Q: The target is a bacterial DUF4258 domain-containing protein, or possibly one domain of it: MHIDTLTFIKACIKHRKILWTYHVNMRLKKRFIPRDAILFSVNTYEIIEEYPRDKYLPSYLIYAAYKDLIIHIQIAVDINNDSITIVTAYRPTLDKWEMDLKTRRKP

The starting binder is a nanobody, numbered sequentially along its chain: QLQLVESGGGLVQAGGSMRLSCAASGFTGDYSAGWHRQAPGKQRELVAKIFYDVEIYDDSVKGRFTISRDNTKNTVYLQMNSLKVEDTAVYYCAARDGAVPGAPAYWGQGTQVTVSS

Co-folded model of the target and the binder:
Amino acid sequence: MHIDTLTFIKACIKHRKILWTYHVNMRLKKRFIPRDAILFSVNTYEIIEEYPRDKYLPSYLIYAAYKDLIIHIQIAVDINNDSITIVTAYRPTLDKWEMDLKTRRKP
Amino acid sequence: QLQLVESGGGLVQAGGSMRLSCAASGFTGDYSAGWHRQAPGKQRELVAKIFYDVEIYDDSVKGRFTISRDNTKNTVYLQMNSLKVEDTAVYYCAARDGAVPGAPAYWGQGTQVTVSS
């Protein structure tokens, strides 16, 4: 099934159809990533990696920019239930990512 | 009572057009709605969905099919243009109350669309 996944993700963000787990909230706090960096950067979202064969739901790695902060957000997508789950979020580093922070460096 | 009733299916020549309707009784403002189809021997697949004010299409129908909603009639439409034999299927309307987290999806009974060559 081929669906415009980015459009769906953006709609979920805009309409707050987001599942926030306890452990994701703790990771965001520990990493100093405010929820606003996810919620209010939606117009900057780009899918930079796809994980269609994740065990429970397909997931996608999103590049997002919020003020001077660049983050990656892994989002699991549940088309049938009209929701997304934030799996994790982090600040990418140049030891693992190219200068554009969108292309993973080869091992 | 939450109820979905499809109409508008039938026989059409390849290259032709057809409009499906789905009357959505009992759903309020923020429901999501969509069309799925099931061809013989295949699993049911999403064709198009209206999710708030965003339209989402399967790649196989993008540019040929248009989903829309008439709020005054509480009705969801699927306009199907440039129909192909491969579009032959039973088409189902589905909807979910967006105001209730975890609300179940409701389904219509289906309407047959047959595209002849």
């Amino acid at each position: 099934m081929h669906i415009d996944t980015l459009t769906f993700i953006k709609a979920c963000i805009k309409h707050r159809k987001i599942l926030w787990t306890y452990h994701v909230n703790m990771r965001l706090k520990k990493r100093f990533i405010p929820r606003d960096a996810i919620l209010f950067s939606v117009n900057t979202y780009e899918i930079i990696e796809e994980y269609p064969r994740d065990k429970y739901l397909p997931s996608y790695l999103i590049y997002a920019a919020y003020k001077d902060l660049i983050i990656h957000i892994q989002i699991a997508v549940d088309i049938n239930n009209d929701s997304i789950t934030i799996v994790t979020a982090y600040r990418p580093t140049l030891d693992k990512w190219e200068m554009d922070l969108k292309t993973r460096r080869k091992p | 009572q939450l109820q979905l009733v499809e109409s508008g299916g039938g026989l059409v020549q390849a290259g032709g057009s057809m409009r499906l309707s789905c009357a959505a009784s009992g759903f309020t403002g923020d429901y999501s709605a969509g069309w799925h189809r099931q061809a013989p021997g295949k699993q049911r697949e999403l064709v198009a969905k209206i999710f708030y004010d965003v339209e989402i299409y399967d790649d196989s129908v993008k540019g040929r099919f248009t989903i829309s909603r008439d709020n005054t009639k509480n009705t969801v439409y699927l306009q199907m243009n440039s129909l192909k034999v491969e579009d032959t299927a039973v088409y189902y309307c589905a909807a979910r109350d967006g105001a209730v987290p975890g609300a179940p999806a409701y389904w219509g009974q289906g309407t047959q669309v047959t595209v002849s060559s």

What site does it face?

A: It faces a helical stretch of the target from Thr7 to His15, the N-terminus, and the segments around Lys17 and Asp82. Every structure here is predicted, and every binding verdict is computed from those structures, not measured.

Q: Each variant is compared with the parent sequence, the best design so far. The binder's Phe51, in CDR2, rests against target Phe8, Cys12 and Asp82. Briefly, what does F51D do to binding?

A: It severely impairs predicted binding. No reliable pose emerges, probably because aspartate removes a nonpolar ring and brings negative charge near target Asp82.

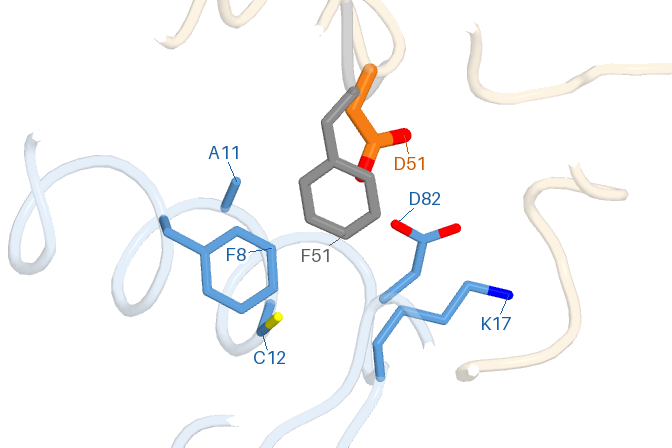
F51D laid onto the parent's pose, with the old side chain gray, the new one orange, and target Phe8, Ala11, Cys12, Lys17 and Asp82 blue. Dashes in these pictures mark polar contacts in a single prediction; the text follows the consensus of the predictions, so the two can differ.

Q: I only want variants that improve binding. Asp53 in CDR2 has no consistent target contact. Does D53E qualify?

A: It doesn't; predicted binding is about flat. The longer glutamate touches and hydrogen-bonds to target His15, but that apparently adds little.

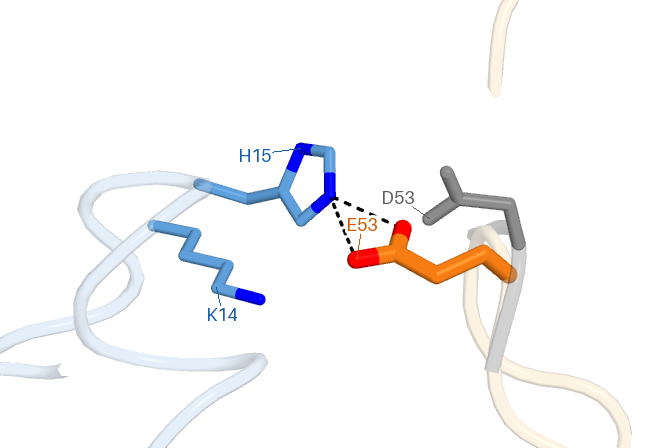
D53E with target Lys14 and His15.

Q: Tyr57 in CDR2 only grazes target His2. Does Y57S help, hurt or make no difference?

A: It is predicted to be roughly neutral. Ser57 forms a backbone-to-backbone hydrogen bond with that histidine, and the ring seems dispensable.

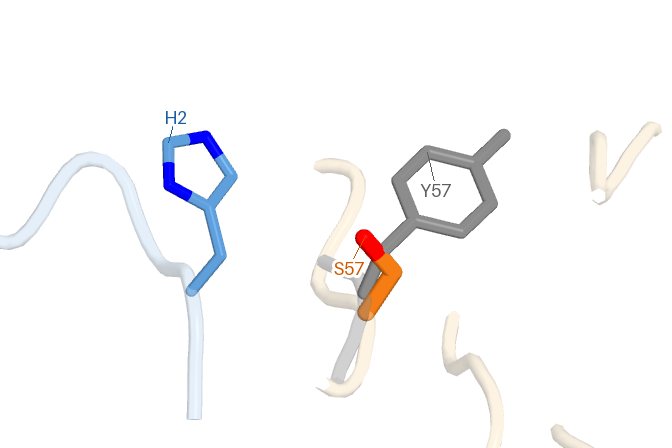
Y57S with target His2, the old binder laid onto the new pose.

Q: What about F51M, replacing the ring that meets target Phe8, Cys12 and Asp82?

A: It impairs predicted binding, and the pose is uncertain. Methionine is nonpolar but flexible, which suggests that hydrophobicity alone cannot replace a flat ring here.

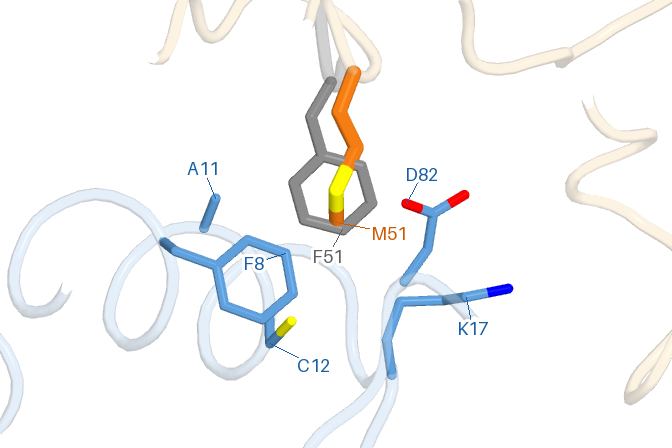
F51M with target Phe8, Ala11, Cys12, Lys17 and Asp82.

Q: Ile56 in CDR2 lies against target Ile3 and Phe8. Does I56E count as an improvement?

A: No, predicted binding drops sharply. The binder has no convincing placement, plausibly because burying a charge against this nonpolar patch is costly.

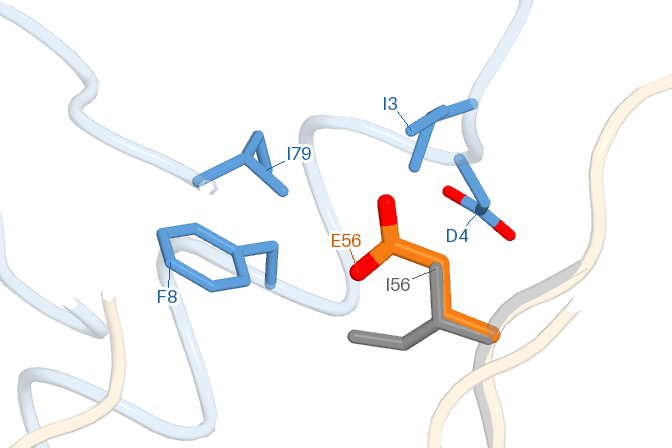
I56E laid onto the parent's pose, with target Ile3, Asp4, Phe8 and Ile79.

Q: Pro101 in CDR3 makes no regular contact with the target. How would you rate P101L?

A: It helps predicted binding and becomes part of the parent sequence. Leu101 reaches target Lys17 and Leu19, where the lysine's hydrocarbon stem and the leucine likely offer it a nonpolar surface.

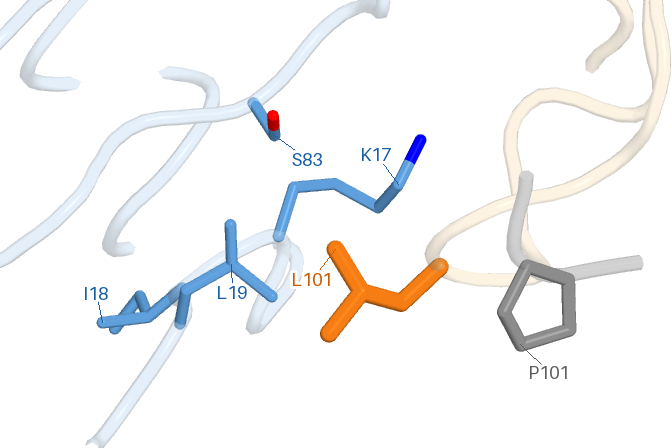
P101L with target Lys17, Ile18, Leu19 and Ser83.

Q: Gly98 in CDR3 hydrogen-bonds through its backbone to target Lys17. What is the effect of G98L?

A: It improves predicted binding and is carried forward. Leu98 keeps that bond and leans on target Asp82. Binder Tyr52 also gains packing with target Lys17, and binder Arg96 with target Asp82. The leucine may fill space that glycine leaves empty and settle its neighbours.

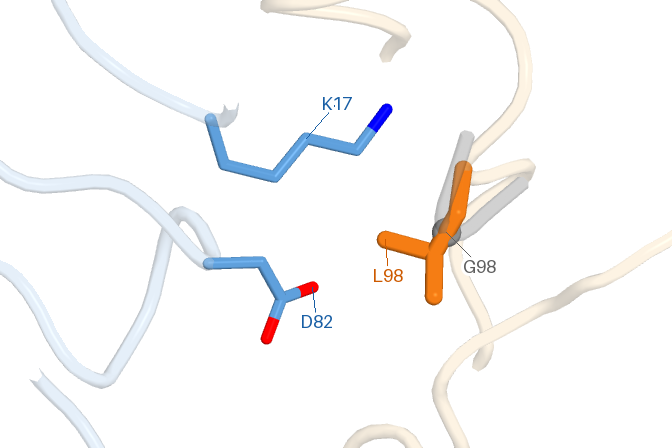
G98L with target Lys17 and Asp82.

Q: Binder Phe51 now touches target Phe8, Ala11, Cys12, Lys17 and Asp82. Does F51Y earn a place?

A: It doesn't; predicted binding goes down. Tyrosine adds a hydrogen bond to the backbone of target Asp82, but both it and binder Tyr52 lose touch with target Lys17. Accommodating the hydroxyl may cost more than the bond returns.

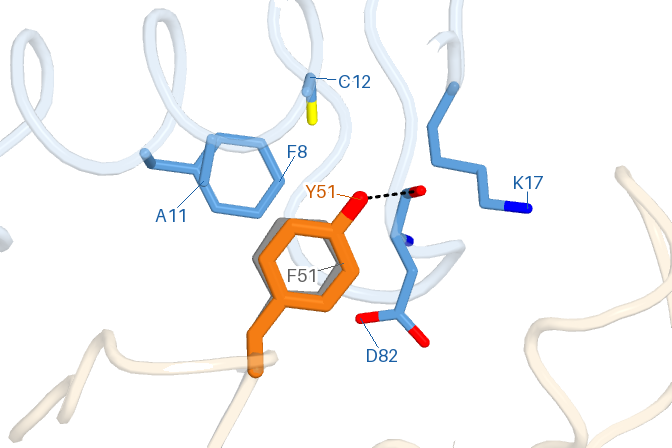
F51Y with target Phe8, Ala11, Cys12, Lys17 and Asp82.

Q: Glu55 in CDR2 has no stable partner on the target. Is E55L helpful, harmful or neutral?

A: Helpful in the predictions, so it joins the parent sequence. Leu55 has no stable partner either, leaving the gain unexplained by contacts.

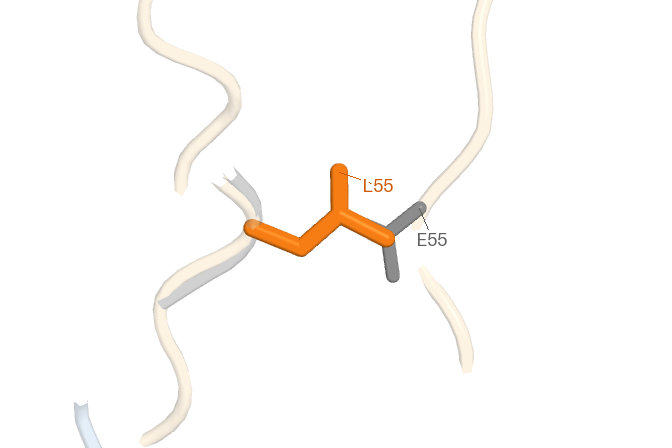
E55L, with no target residue close enough to draw.

Q: And F51I, again changing the ring beside target Phe8, Ala11, Cys12, Lys17 and Asp82?

A: It greatly impairs predicted binding. Of those partners, isoleucine keeps only Phe8 and Asp82. Binder Tyr52 and Leu98 also lose packing with target Lys17, and binder Ile56 with target Phe8. A shorter, branched side chain probably cannot span this surface.

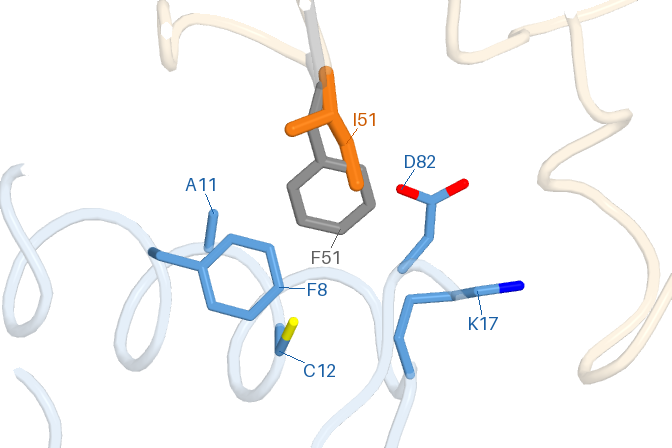
F51I with target Phe8, Ala11, Cys12, Lys17 and Asp82.

Q: Lys49 in CDR2 forms a salt bridge with target Asp82 and hydrogen-bonds to the target backbone at Ile79 and Asn80. Is K49F worth keeping?

A: No, predicted binding falls steeply. Phenylalanine merely rests on target Ile79, while binder Tyr52, Ile56 and Asp59 lose packing with target Lys17, Ile79 and Met1, respectively. The likely problem is that the ring supplies neither a positive charge nor hydrogen-bond donors.

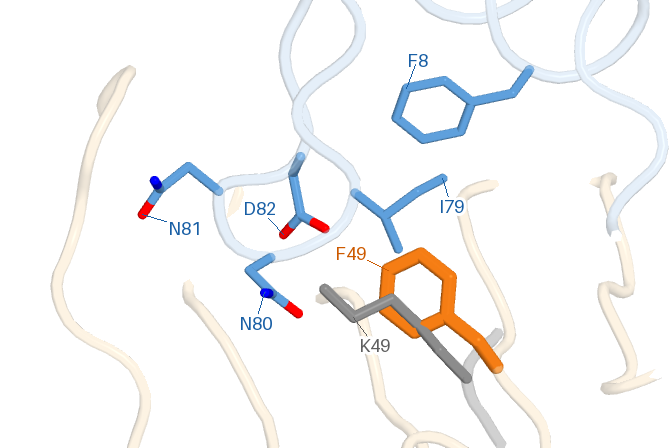
K49F with target Phe8, Ile79, Asn80, Asn81 and Asp82.

Q: In the current parent, binder Leu98 sits against target Lys17 and Asp82, with its backbone bonded to the lysine. How does L98N rate?

A: It hurts predicted binding. The backbone bond survives and binder Val100 gains one to target Lys17, but the leucine's packing disappears, as does binder Tyr52's contact with that lysine. Nonpolar bulk seems more useful here than extra hydrogen bonding.

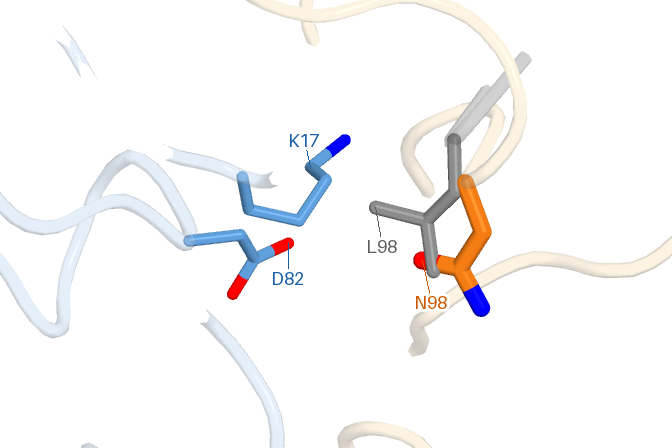
L98N with target Lys17 and Asp82.

Q: Tyr52 in CDR2 lies along target His15 and Lys17. What does Y52R do?

A: It strongly impairs predicted binding. Arginine touches and hydrogen-bonds to the histidine but misses the lysine, and binder Tyr57 and Asp59 lose contacts at the target's N-terminus. A positive side chain may suit the lysine's surroundings less well than an aromatic ring.

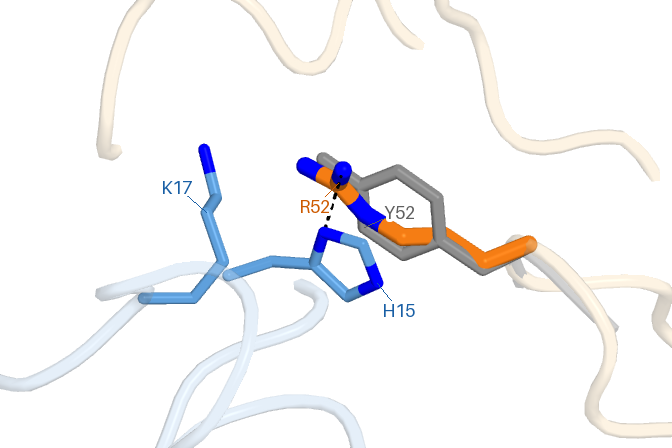
Y52R with target His15 and Lys17.

Q: Arg96 in CDR3 hydrogen-bonds to target Asn81 and the Asn80 backbone, salt-bridges to Asp82, and presses against Asn81 and Asp82. Does R96H qualify as a gain?

A: It doesn't; predicted binding declines. Only the bond to the target's Asn80 backbone remains. Histidine is shorter and mostly uncharged, which probably explains the missing salt bridge.

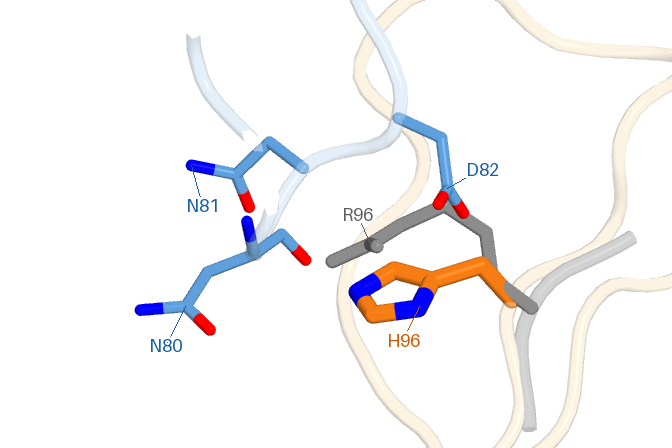
R96H with target Asn80, Asn81 and Asp82.

Q: Ser32 in CDR1 hydrogen-bonds to target Asp82. What is your rating of S32D?

A: It hurts predicted binding. The new aspartate touches target Asp82 without the hydrogen bond, and binder Tyr52 loses target Lys17. Added size and repulsion between the negative charges may both contribute.

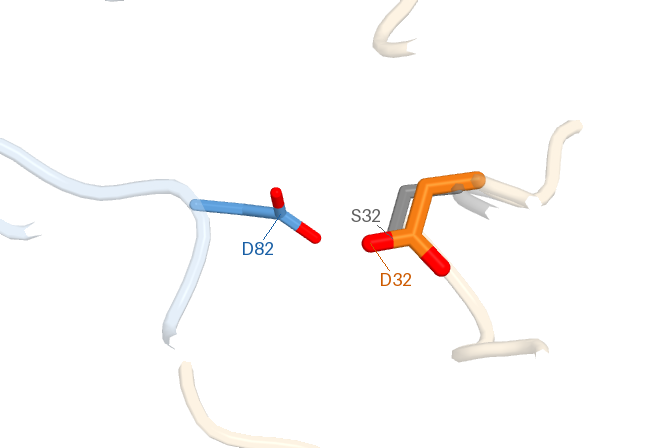
S32D with target Asp82.

Q: Binder Ile56 now contacts target Ile3, Phe8 and Ile79. How does I56L affect binding?

A: It has little predicted effect, so the parent stays. Leucine only brushes target Asp4, Phe8 and Ile79, and binder Lys49, Tyr57 and Asp59 give up some contacts. Those losses don't explain the level result, but the contrast with I56E suggests that staying nonpolar matters more than exact shape.

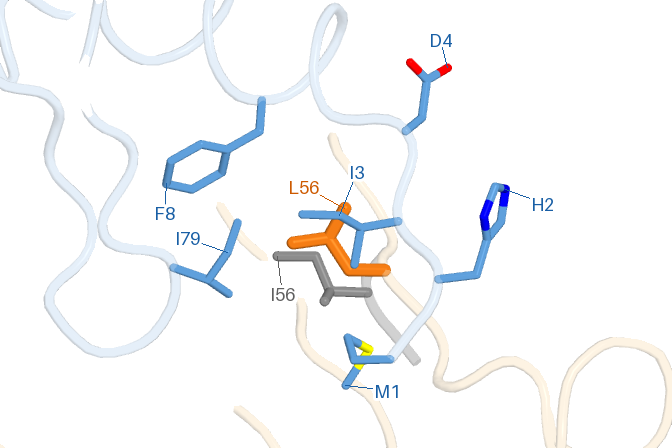
I56L with target Met1, His2, Ile3, Asp4, Phe8 and Ile79.

Q: Returning to binder Ser32 and its bond to target Asp82, does S32N make the cut?

A: No, predicted binding is far weaker. Asparagine keeps that bond, but binder Lys49 and Tyr57 lose hydrogen bonds to target Asn80 and His2, and binder Ile56 loses target Ile79. The larger side chain may nudge the binder out of position.

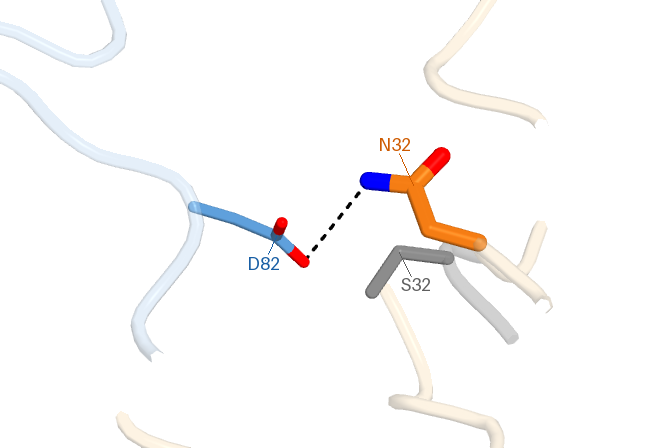
S32N with target Asp82.

Q: Does S32R, replacing the same serine opposite target Asp82, help, hurt or do neither?

A: It hurts predicted binding badly. Arginine touches target Asp82 and forms a salt bridge with it, yet binder Lys49 and Arg96 lose hydrogen bonds to target Asn80 and Asn81, and binder Leu98 loses packing with target Lys17. Negative, neutral and positive replacements all fare worse, which points to limited room.

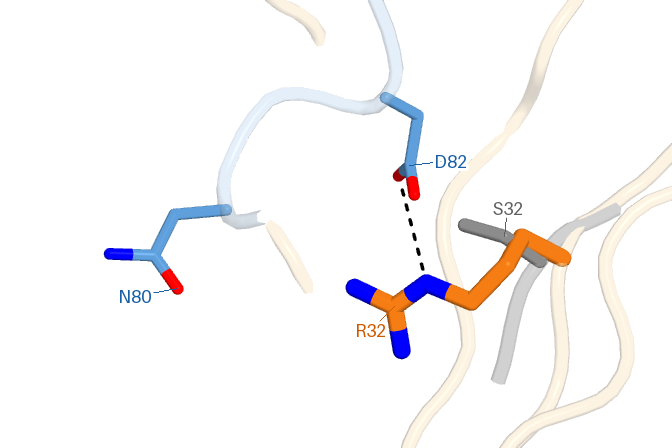
S32R with target Asn80 and Asp82.

Q: Binder Leu98 has its side chain against target Lys17 and Asp82, plus the backbone bond to the lysine. Briefly, L98I?

A: It impairs predicted binding. Isoleucine retains the backbone bond and the aspartate contact but no longer packs against the lysine. Branching closer to the backbone may put its bulk in a less useful place.

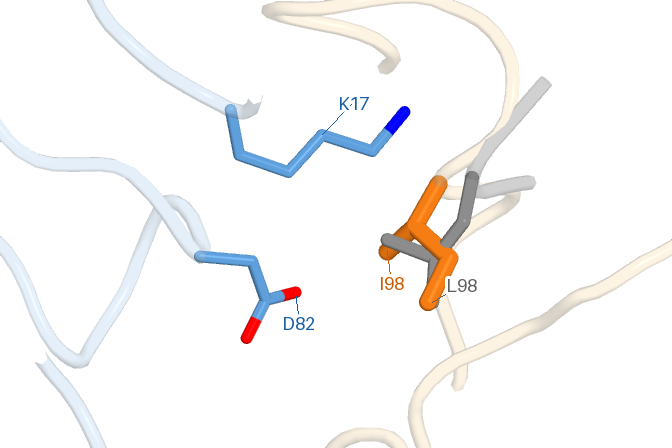
L98I with target Lys17 and Asp82.

Q: Which design ranks best overall?

A: E55L+G98L+P101L is predicted to bind far better than the start, with moderate confidence in the modelled interface. Its sequence is: QLQLVESGGGLVQAGGSMRLSCAASGFTGDYSAGWHRQAPGKQRELVAKIFYDVLIYDDSVKGRFTISRDNTKNTVYLQMNSLKVEDTAVYYCAARDLAVLGAPAYWGQGTQVTVSS

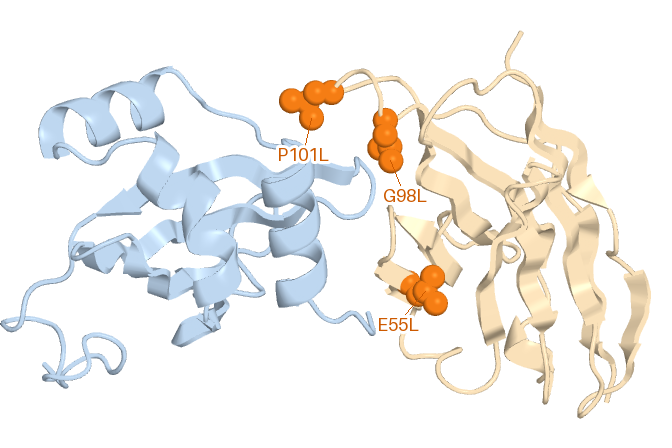
The final complex, target pale blue and binder pale orange, with the E55L+G98L+P101L side chains as orange spheres.

Q: What does this target want from a binder?

A: The predictions favor surrounding target Asp82 with a small serine at binder position 32 and the long, positive Lys49 and Arg96, which also bond to the neighbouring target backbone. Along the target's helix and nearby loops, they favor phenylalanine at binder position 51, tyrosine at 52 and a nonpolar side chain at 56. In CDR3 they favor leucines at 98 and 101, covering target Lys17, Asp82 and Leu19. Leucine at 55 is preferred too, without an evident contact.

They disfavor charge at binder positions 51, 52 and 56, even close substitutes for Phe51 or Leu98, loss of the salt bridges from 49 and 96, and larger residues at 32. A new hydrogen bond or salt bridge is not expected to help when it disturbs the surrounding fit.